Mutating an antibody Fv against the PpiC domain of PrsA 1

The target was the PpiC domain of the foldase PrsA 1 from Lactiplantibacillus plantarum. Its binding site consisted mainly of loops rich in serine, threonine and asparagine, beside a short stretch of helix. All structures and binding outcomes described here came from computer prediction and were not measured.

Target sequence: EPKVTVQHILVAKSATADKVLDALKKDSSQANFTKLAKKYSTDTTTKNDGGKLSAFDNTNTSYSSKFLTAAFKLKNGEYTTSAVKTSNGYEIIRMIK

Starting Fv: VH: EVQLQQSGPELVKPGASVKMSCKASGYTSNVLFAHWVKQKPGQGLEWIGFIIIDTGTTKYNEKFKGKATLTSDKSSSTAYMELSSLTSKDSAVYYCARVSDEVNAIAYWGQGTTLTVSS VL: DVLMTQTPLSLPVSLGDQASISCRSSQSLLDQFGNNRLEWYLQKPGQSPKLLIYKGSNRLSGVPDRFSGSGSGTDFTLKISRVEAEDLGVYYCFQSLHSPLTFGGGTKLEIK

Residues are numbered sequentially along each chain, without an antibody numbering scheme. Binder residues carry the label VH or VL, and unlabelled residues belong to the target. Each mutant was built on the best design so far and compared with it.

The predicted verdict on VH Ile53Leu was unchanged binding. Neither isomer made a lasting contact with the target from this CDR-H2 position. VH Asp101 lost some contact with Ser65 and Lys66, at no evident cost, and isoleucine was retained.

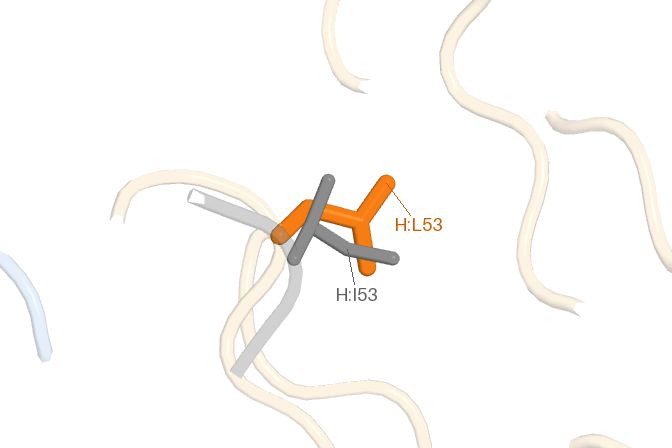
VH Ile53Leu, with no target residue near enough to draw; close-ups show the old side chain in gray, the new one in orange and target residues in blue. In every panel, a dashed line is a polar contact in that particular model; the description keeps to bonds found in a majority of the models.

With VH Glu102His, binding was expected to stay level with the starting design. Glutamate and histidine each only grazed Ser87, so this CDR-H3 position apparently had little use for its negative charge. The mutation was not kept.

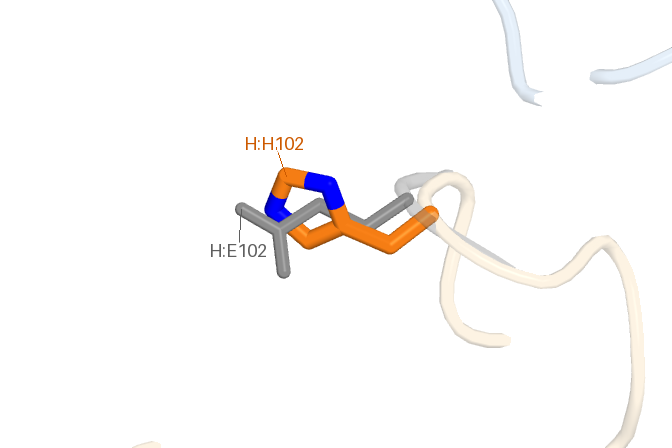
VH Glu102His, with no target residue near enough to draw.

Predicted binding after VH Leu32Pro, Ile52Lys and Glu102Tyr together remained comparable. In CDR-H1, proline rested against Ser65 as leucine had. The lysine gave up isoleucine's contact with Asn58, reaching Ser65 and hydrogen bonding to Thr69, while the tyrosine only brushed Ser87. Elsewhere, VL Gln32 settled against Tyr63 and VH Asp101 lost a hydrogen bond to Ser65. Gains and losses may have cancelled, and none of the mutations was carried forward.

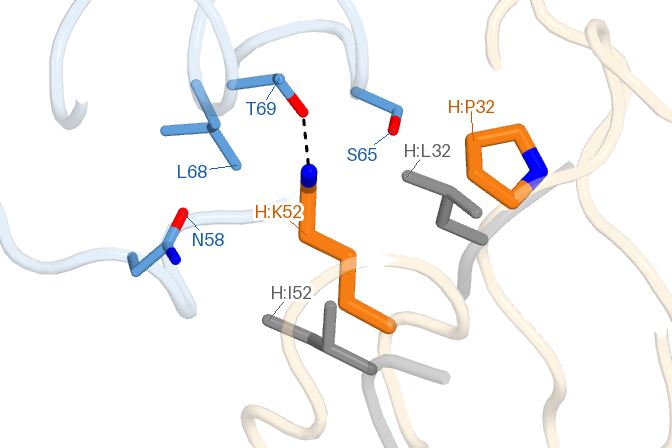
VH Ile52Lys and Leu32Pro with target Asn58, Ser65, Leu68 and Thr69.

The mutant combining VH Phe50Ile, VH Asn104Ser and VL Gln32Ala looked, in prediction, like a far worse binder. Originally, VH Phe50 lay against Thr59 and Thr61, VH Asn104 hydrogen bonded to the backbone of Thr61 and Ser62, and VL Gln32 hydrogen bonded to Tyr63. The mutant could not be placed reliably on the target, so its contacts were unknown. Shortening several side chains around one loop probably removed too much support, but no single mutation could be blamed. All were discarded.

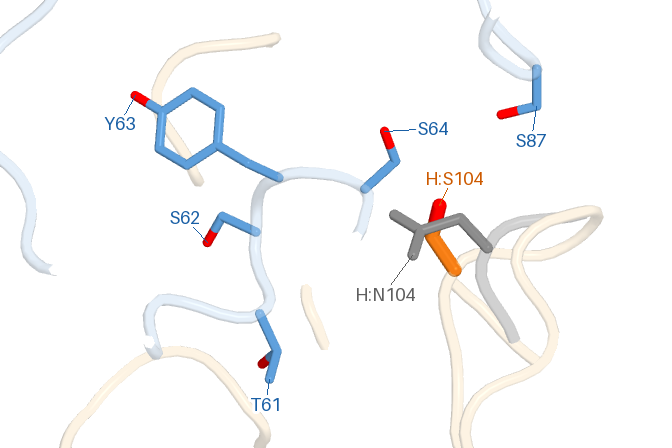
VH Asn104Ser with target Thr61, Ser62, Tyr63, Ser64 and Ser87.

The computed verdict on VH Thr55Ile, Thr57Ser and Asp101Trp was greatly reduced binding. In CDR-H2, VH Thr55 had skimmed Asn58 and VH Thr57 had leaned on Glu1. In CDR-H3, VH Asp101 had hydrogen bonded to the Ser65 side chain and the backbone of Ser65 and Lys66. No dependable arrangement of the complex emerged. A bulky indole could hardly reproduce the carboxylate's bonds, which made it a plausible cause, although it was not tested alone. The set was dropped.

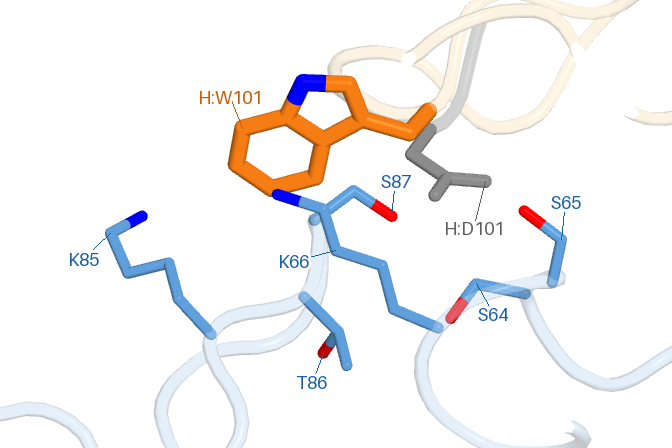
VH Asp101Trp with target Ser64, Ser65, Lys66, Lys85, Thr86 and Ser87.

Once VH Val103Thr was introduced, binding was expected to hold level. Threonine resembles valine in shape, and both made only glancing contact with Ser87, leaving the new hydroxyl without a partner on the target. VH Asp101 sat less closely against Ser65. Valine stayed.

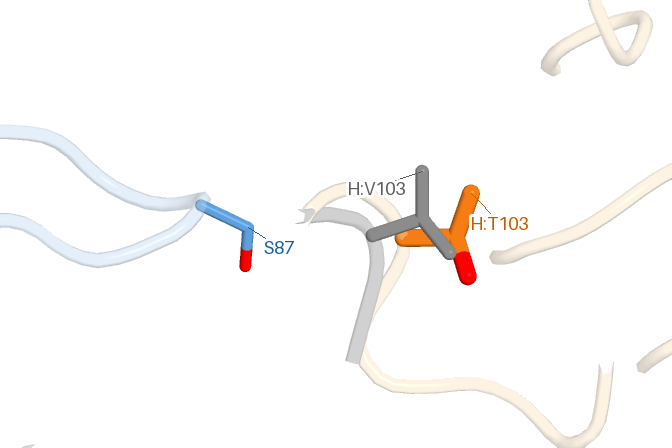
VH Val103Thr with target Ser87.

Modelled binding after VH Glu102Gln remained comparable. The neutral amide stayed at the fringe of Ser87, like the acid before it, again suggesting that charge mattered little here. The starting design remained the best so far.

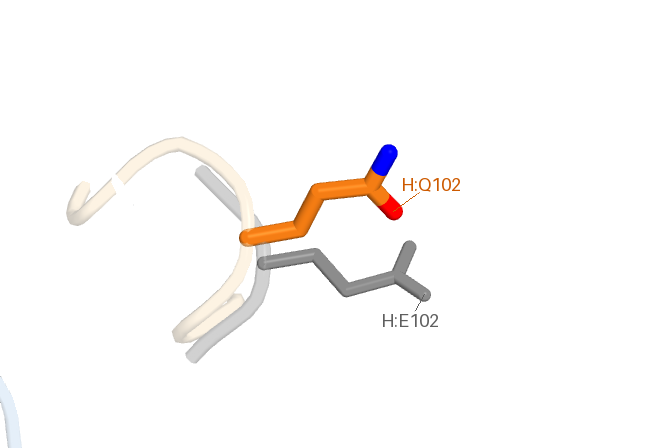
VH Glu102Gln, with no target residue near enough to draw.

The VH Phe50Tyr mutant looked like a worse binder in prediction. Its CDR-H2 ring still met Thr61, but a hydrogen bond to the Thr59 backbone replaced the snug contact with that residue. VH Thr57 also lost Glu1, and VH Asp101 loosened against Ser65. Threonines offer methyl groups as well as hydroxyls, and this pair seemed to prefer a wholly nonpolar ring. Phenylalanine was retained.

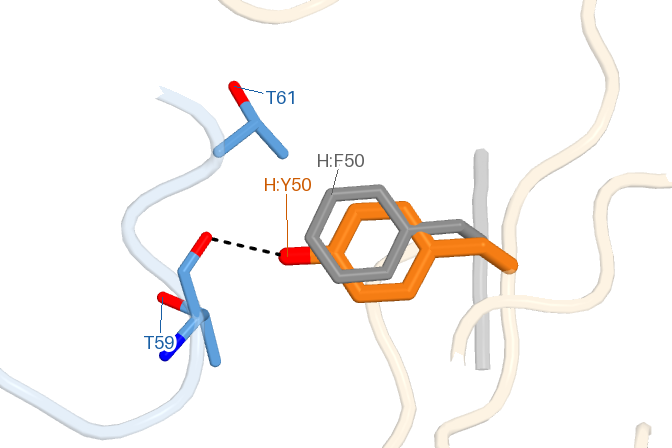
VH Phe50Tyr with target Thr59 and Thr61.

The predicted verdict on VH Asn30Tyr was improved binding. Asparagine in CDR-H1 had scarcely reached Ser65 and Lys66. Tyrosine lay against Lys66 and used its own backbone to hydrogen bond to Ser65, while VH Asp101 gained a bond to Ser64. An aromatic ring can cover the hydrocarbon part of a lysine, which probably helped turn a marginal position into a useful one. This mutant became the best design so far.

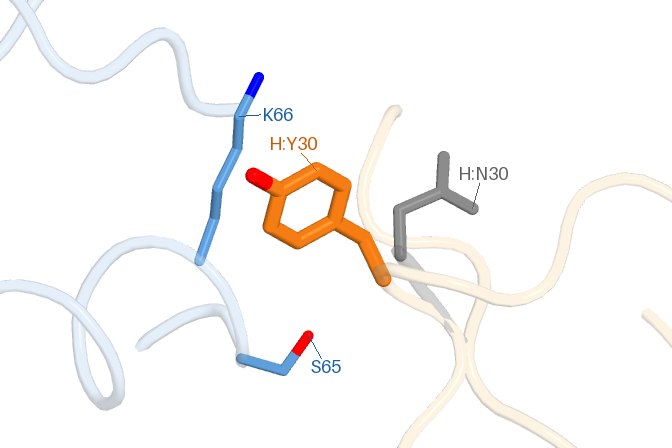
VH Asn30Tyr with target Ser65 and Lys66.

With VH Asn104Tyr, binding was expected to decrease relative to that design. The CDR-H3 asparagine had bonded to the backbone of Thr61 and Ser62 and nestled against Ser64, whereas tyrosine bonded to Asn88 instead. Contacts shifted widely: VH Lys59 gained contact with Thr59 and VH Asp101 with Ser87, but VH Tyr30 lost its bond to Ser65, and VH Ile52 and VH Thr57 lost Thr59 and Glu1, respectively. The compact amide apparently fitted the loop in a way the ring could not, and it was retained.

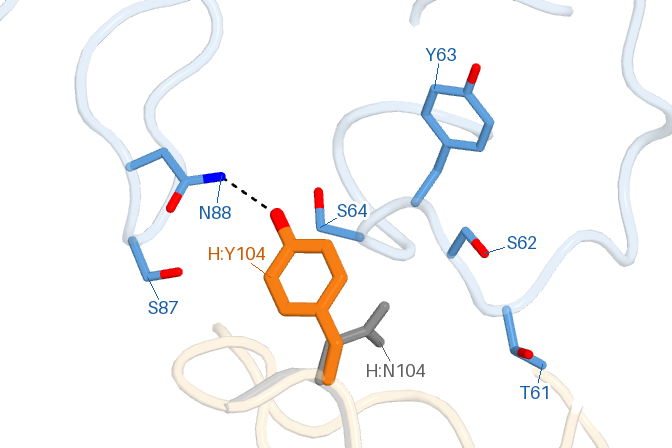
VH Asn104Tyr, with the old binder laid onto the new pose, and target Thr61, Ser62, Tyr63, Ser64, Ser87 and Asn88.

Predicted binding after VL Leu101Phe improved. Leucine in CDR-L3 had made no persistent contact, but the longer phenylalanine reached Thr61, probably adding nonpolar cover to a residue already met by VH Phe50. VH Tyr30 exchanged its hydrogen bond to Ser65 for close contact, VH Phe33 lost Ser65, and VH Asp101 lost its bond to Ser64. The mutation was carried forward alongside VH Tyr30.

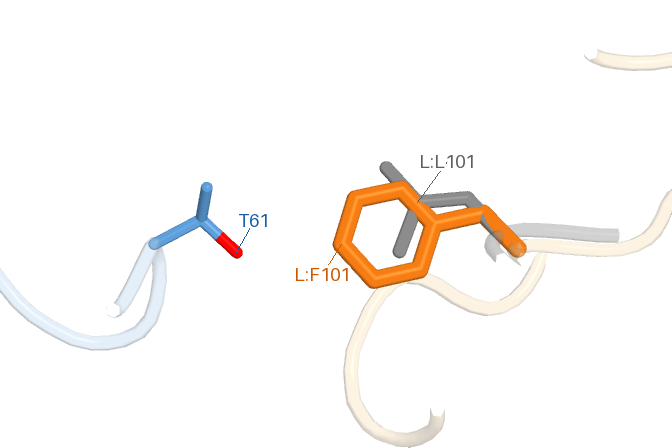
VL Leu101Phe with target Thr61.

The VH Asp101Gly mutant looked, by computation, like a far worse binder than the best design so far. Aspartate had fitted against Ser64, Ser65 and Lys66 and hydrogen bonded to the backbone of the latter two. Glycine kept only faint contact with Ser65, Lys66 and Ser87. VH Tyr30 also lost Ser65 and Thr69, and VL Gln32 lost its bond to Thr45. A carboxylate suits the exposed backbone NH groups near the start of a helix, and such an anchor would also account for the earlier result with tryptophan. Aspartate stayed.

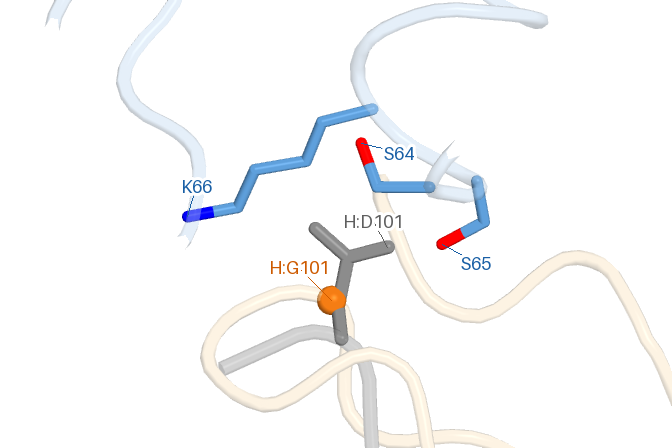
VH Asp101Gly with target Ser64, Ser65 and Lys66.

The modelled verdict on VH Glu102Asp was unchanged binding. The shorter acid grazed Ser87, as every residue tried here had done. Although next in sequence to VH Asp101, this position seemed to contribute little, and glutamate was left in place.

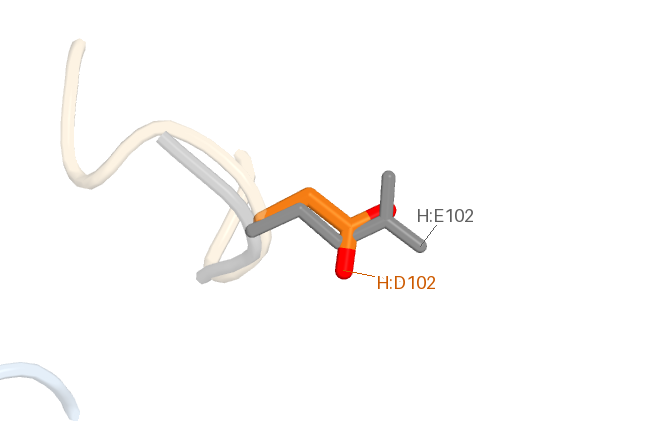
VH Glu102Asp, with no target residue near enough to draw.

Once VL Phe33Leu was introduced, binding was expected to increase. By this stage the CDR-L1 phenylalanine lay against Leu53 and Tyr63, and leucine kept only Tyr63. Its neighbours gained hydrogen bonds, however, VL Asp31 to Ser62 and VL Gln32 to the Ser54 backbone. VH Phe33 also met Thr59, while VH Asp101 eased away from Ser65. The smaller side chain may have let the loop settle closer to the target. This mutant became the best design so far.

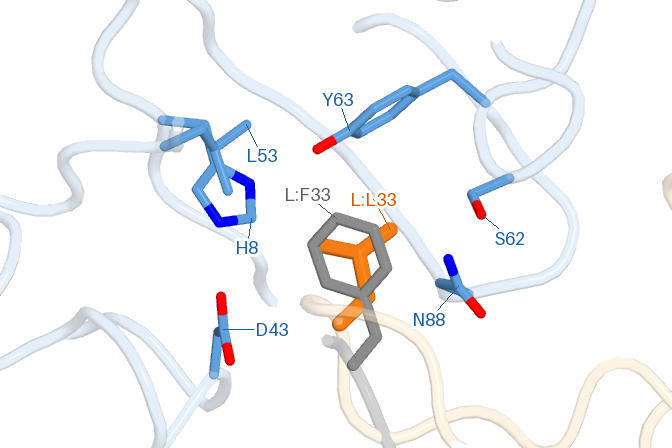
VL Phe33Leu with target His8, Asp43, Leu53, Ser62, Tyr63 and Asn88.

Predicted binding after VH Phe50His deteriorated sharply. The smaller, more polar ring hardly reached Thr59 and Thr61, against which phenylalanine had fitted closely. VH Asp101 regained contact with Ser65, but VH Tyr30 lost Thr69 and VL Asp31 lost its bond to Ser62. As with tyrosine, a more polar ring appeared ill suited to these threonines, and phenylalanine stayed.

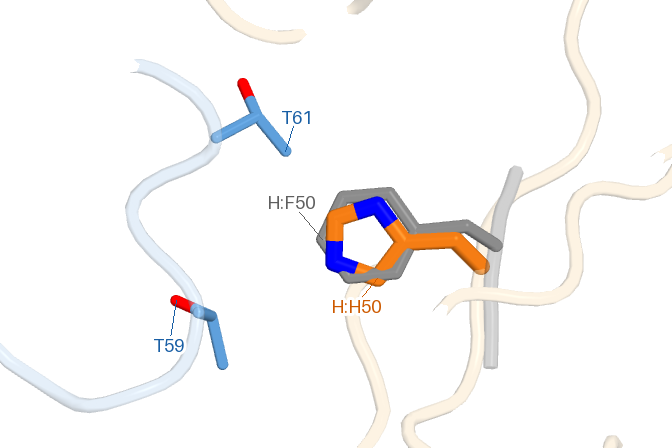
VH Phe50His with target Thr59 and Thr61.

The mutant combining VH Tyr30Trp, VL Asp31Asn and VL Gln32Glu looked like a better binder in prediction. Tryptophan covered Ser65, Lys66 and Thr69 as tyrosine had, and VL Asn31 preserved the hydrogen bond to Ser62. VL Glu32 kept the bonds to Thr45 and Ser54 but left Tyr63 to lie against Leu53 and Ser54. Elsewhere, VH Asp101 closed on Ser65, while VH Phe33 lost Thr59 and VL Arg37 lost Ser62. Moving the negative charge along CDR-L1 or enlarging the CDR-H1 ring could have helped, but their effects were not separated. All three mutations were kept.

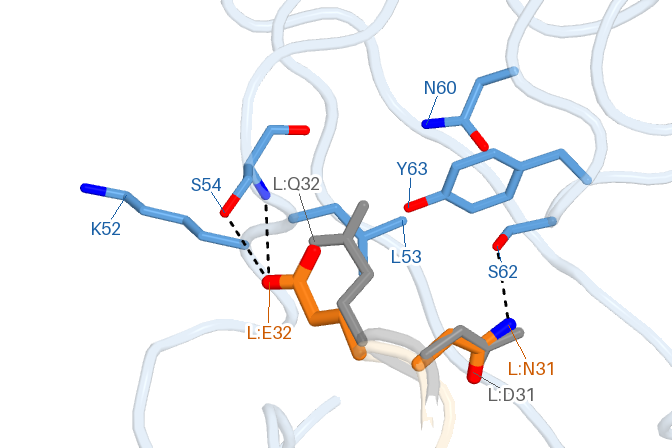
VL Gln32Glu and Asp31Asn with target Lys52, Leu53, Ser54, Asn60, Ser62 and Tyr63.

This mutant was the best design overall. It differed from the start by VH Asn30Trp and VL Asp31Asn, Gln32Glu, Phe33Leu and Leu101Phe, and was predicted to bind far better, with a confidently modelled interface.

Final Fv: VH: EVQLQQSGPELVKPGASVKMSCKASGYTSWVLFAHWVKQKPGQGLEWIGFIIIDTGTTKYNEKFKGKATLTSDKSSSTAYMELSSLTSKDSAVYYCARVSDEVNAIAYWGQGTTLTVSS VL: DVLMTQTPLSLPVSLGDQASISCRSSQSLLNELGNNRLEWYLQKPGQSPKLLIYKGSNRLSGVPDRFSGSGSGTDFTLKISRVEAEDLGVYYCFQSLHSPFTFGGGTKLEIK

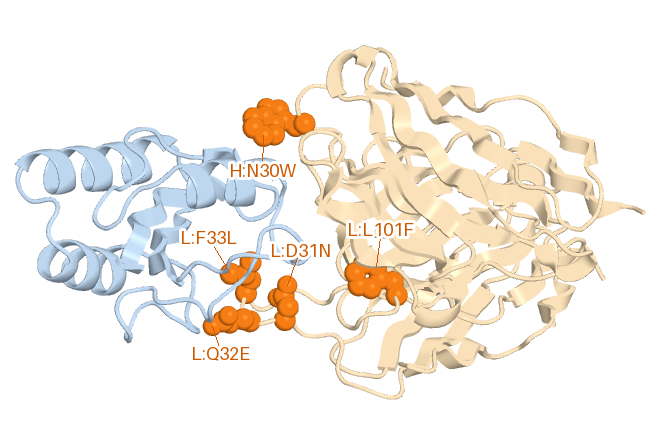
The whole final complex, with the target in pale blue, the binder in pale orange and side chains that differ from the start as orange spheres.

The predictions favored a binder that gripped the target from Thr59 to Thr69 with compact polar side chains and well-placed rings. They favored aspartate at VH 101 and asparagine at VH 104 for bonding to the target backbone, phenylalanines at VH 50 and VL 101 around Thr61, and a large aromatic at VH 30 over the helix. In CDR-L1, they preferred leucine to phenylalanine at VL 33 against Tyr63, with polar residues at VL 31 and VL 32 bonding to Ser62 and Ser54. The substitutions at VH 53, 102 and 103 made little difference. The changes to avoid, by these predictions, were a more polar ring at VH 50, loss of the carboxylate at VH 101 and a bulky ring at VH 104, even when the replacement offered a new hydrogen bond.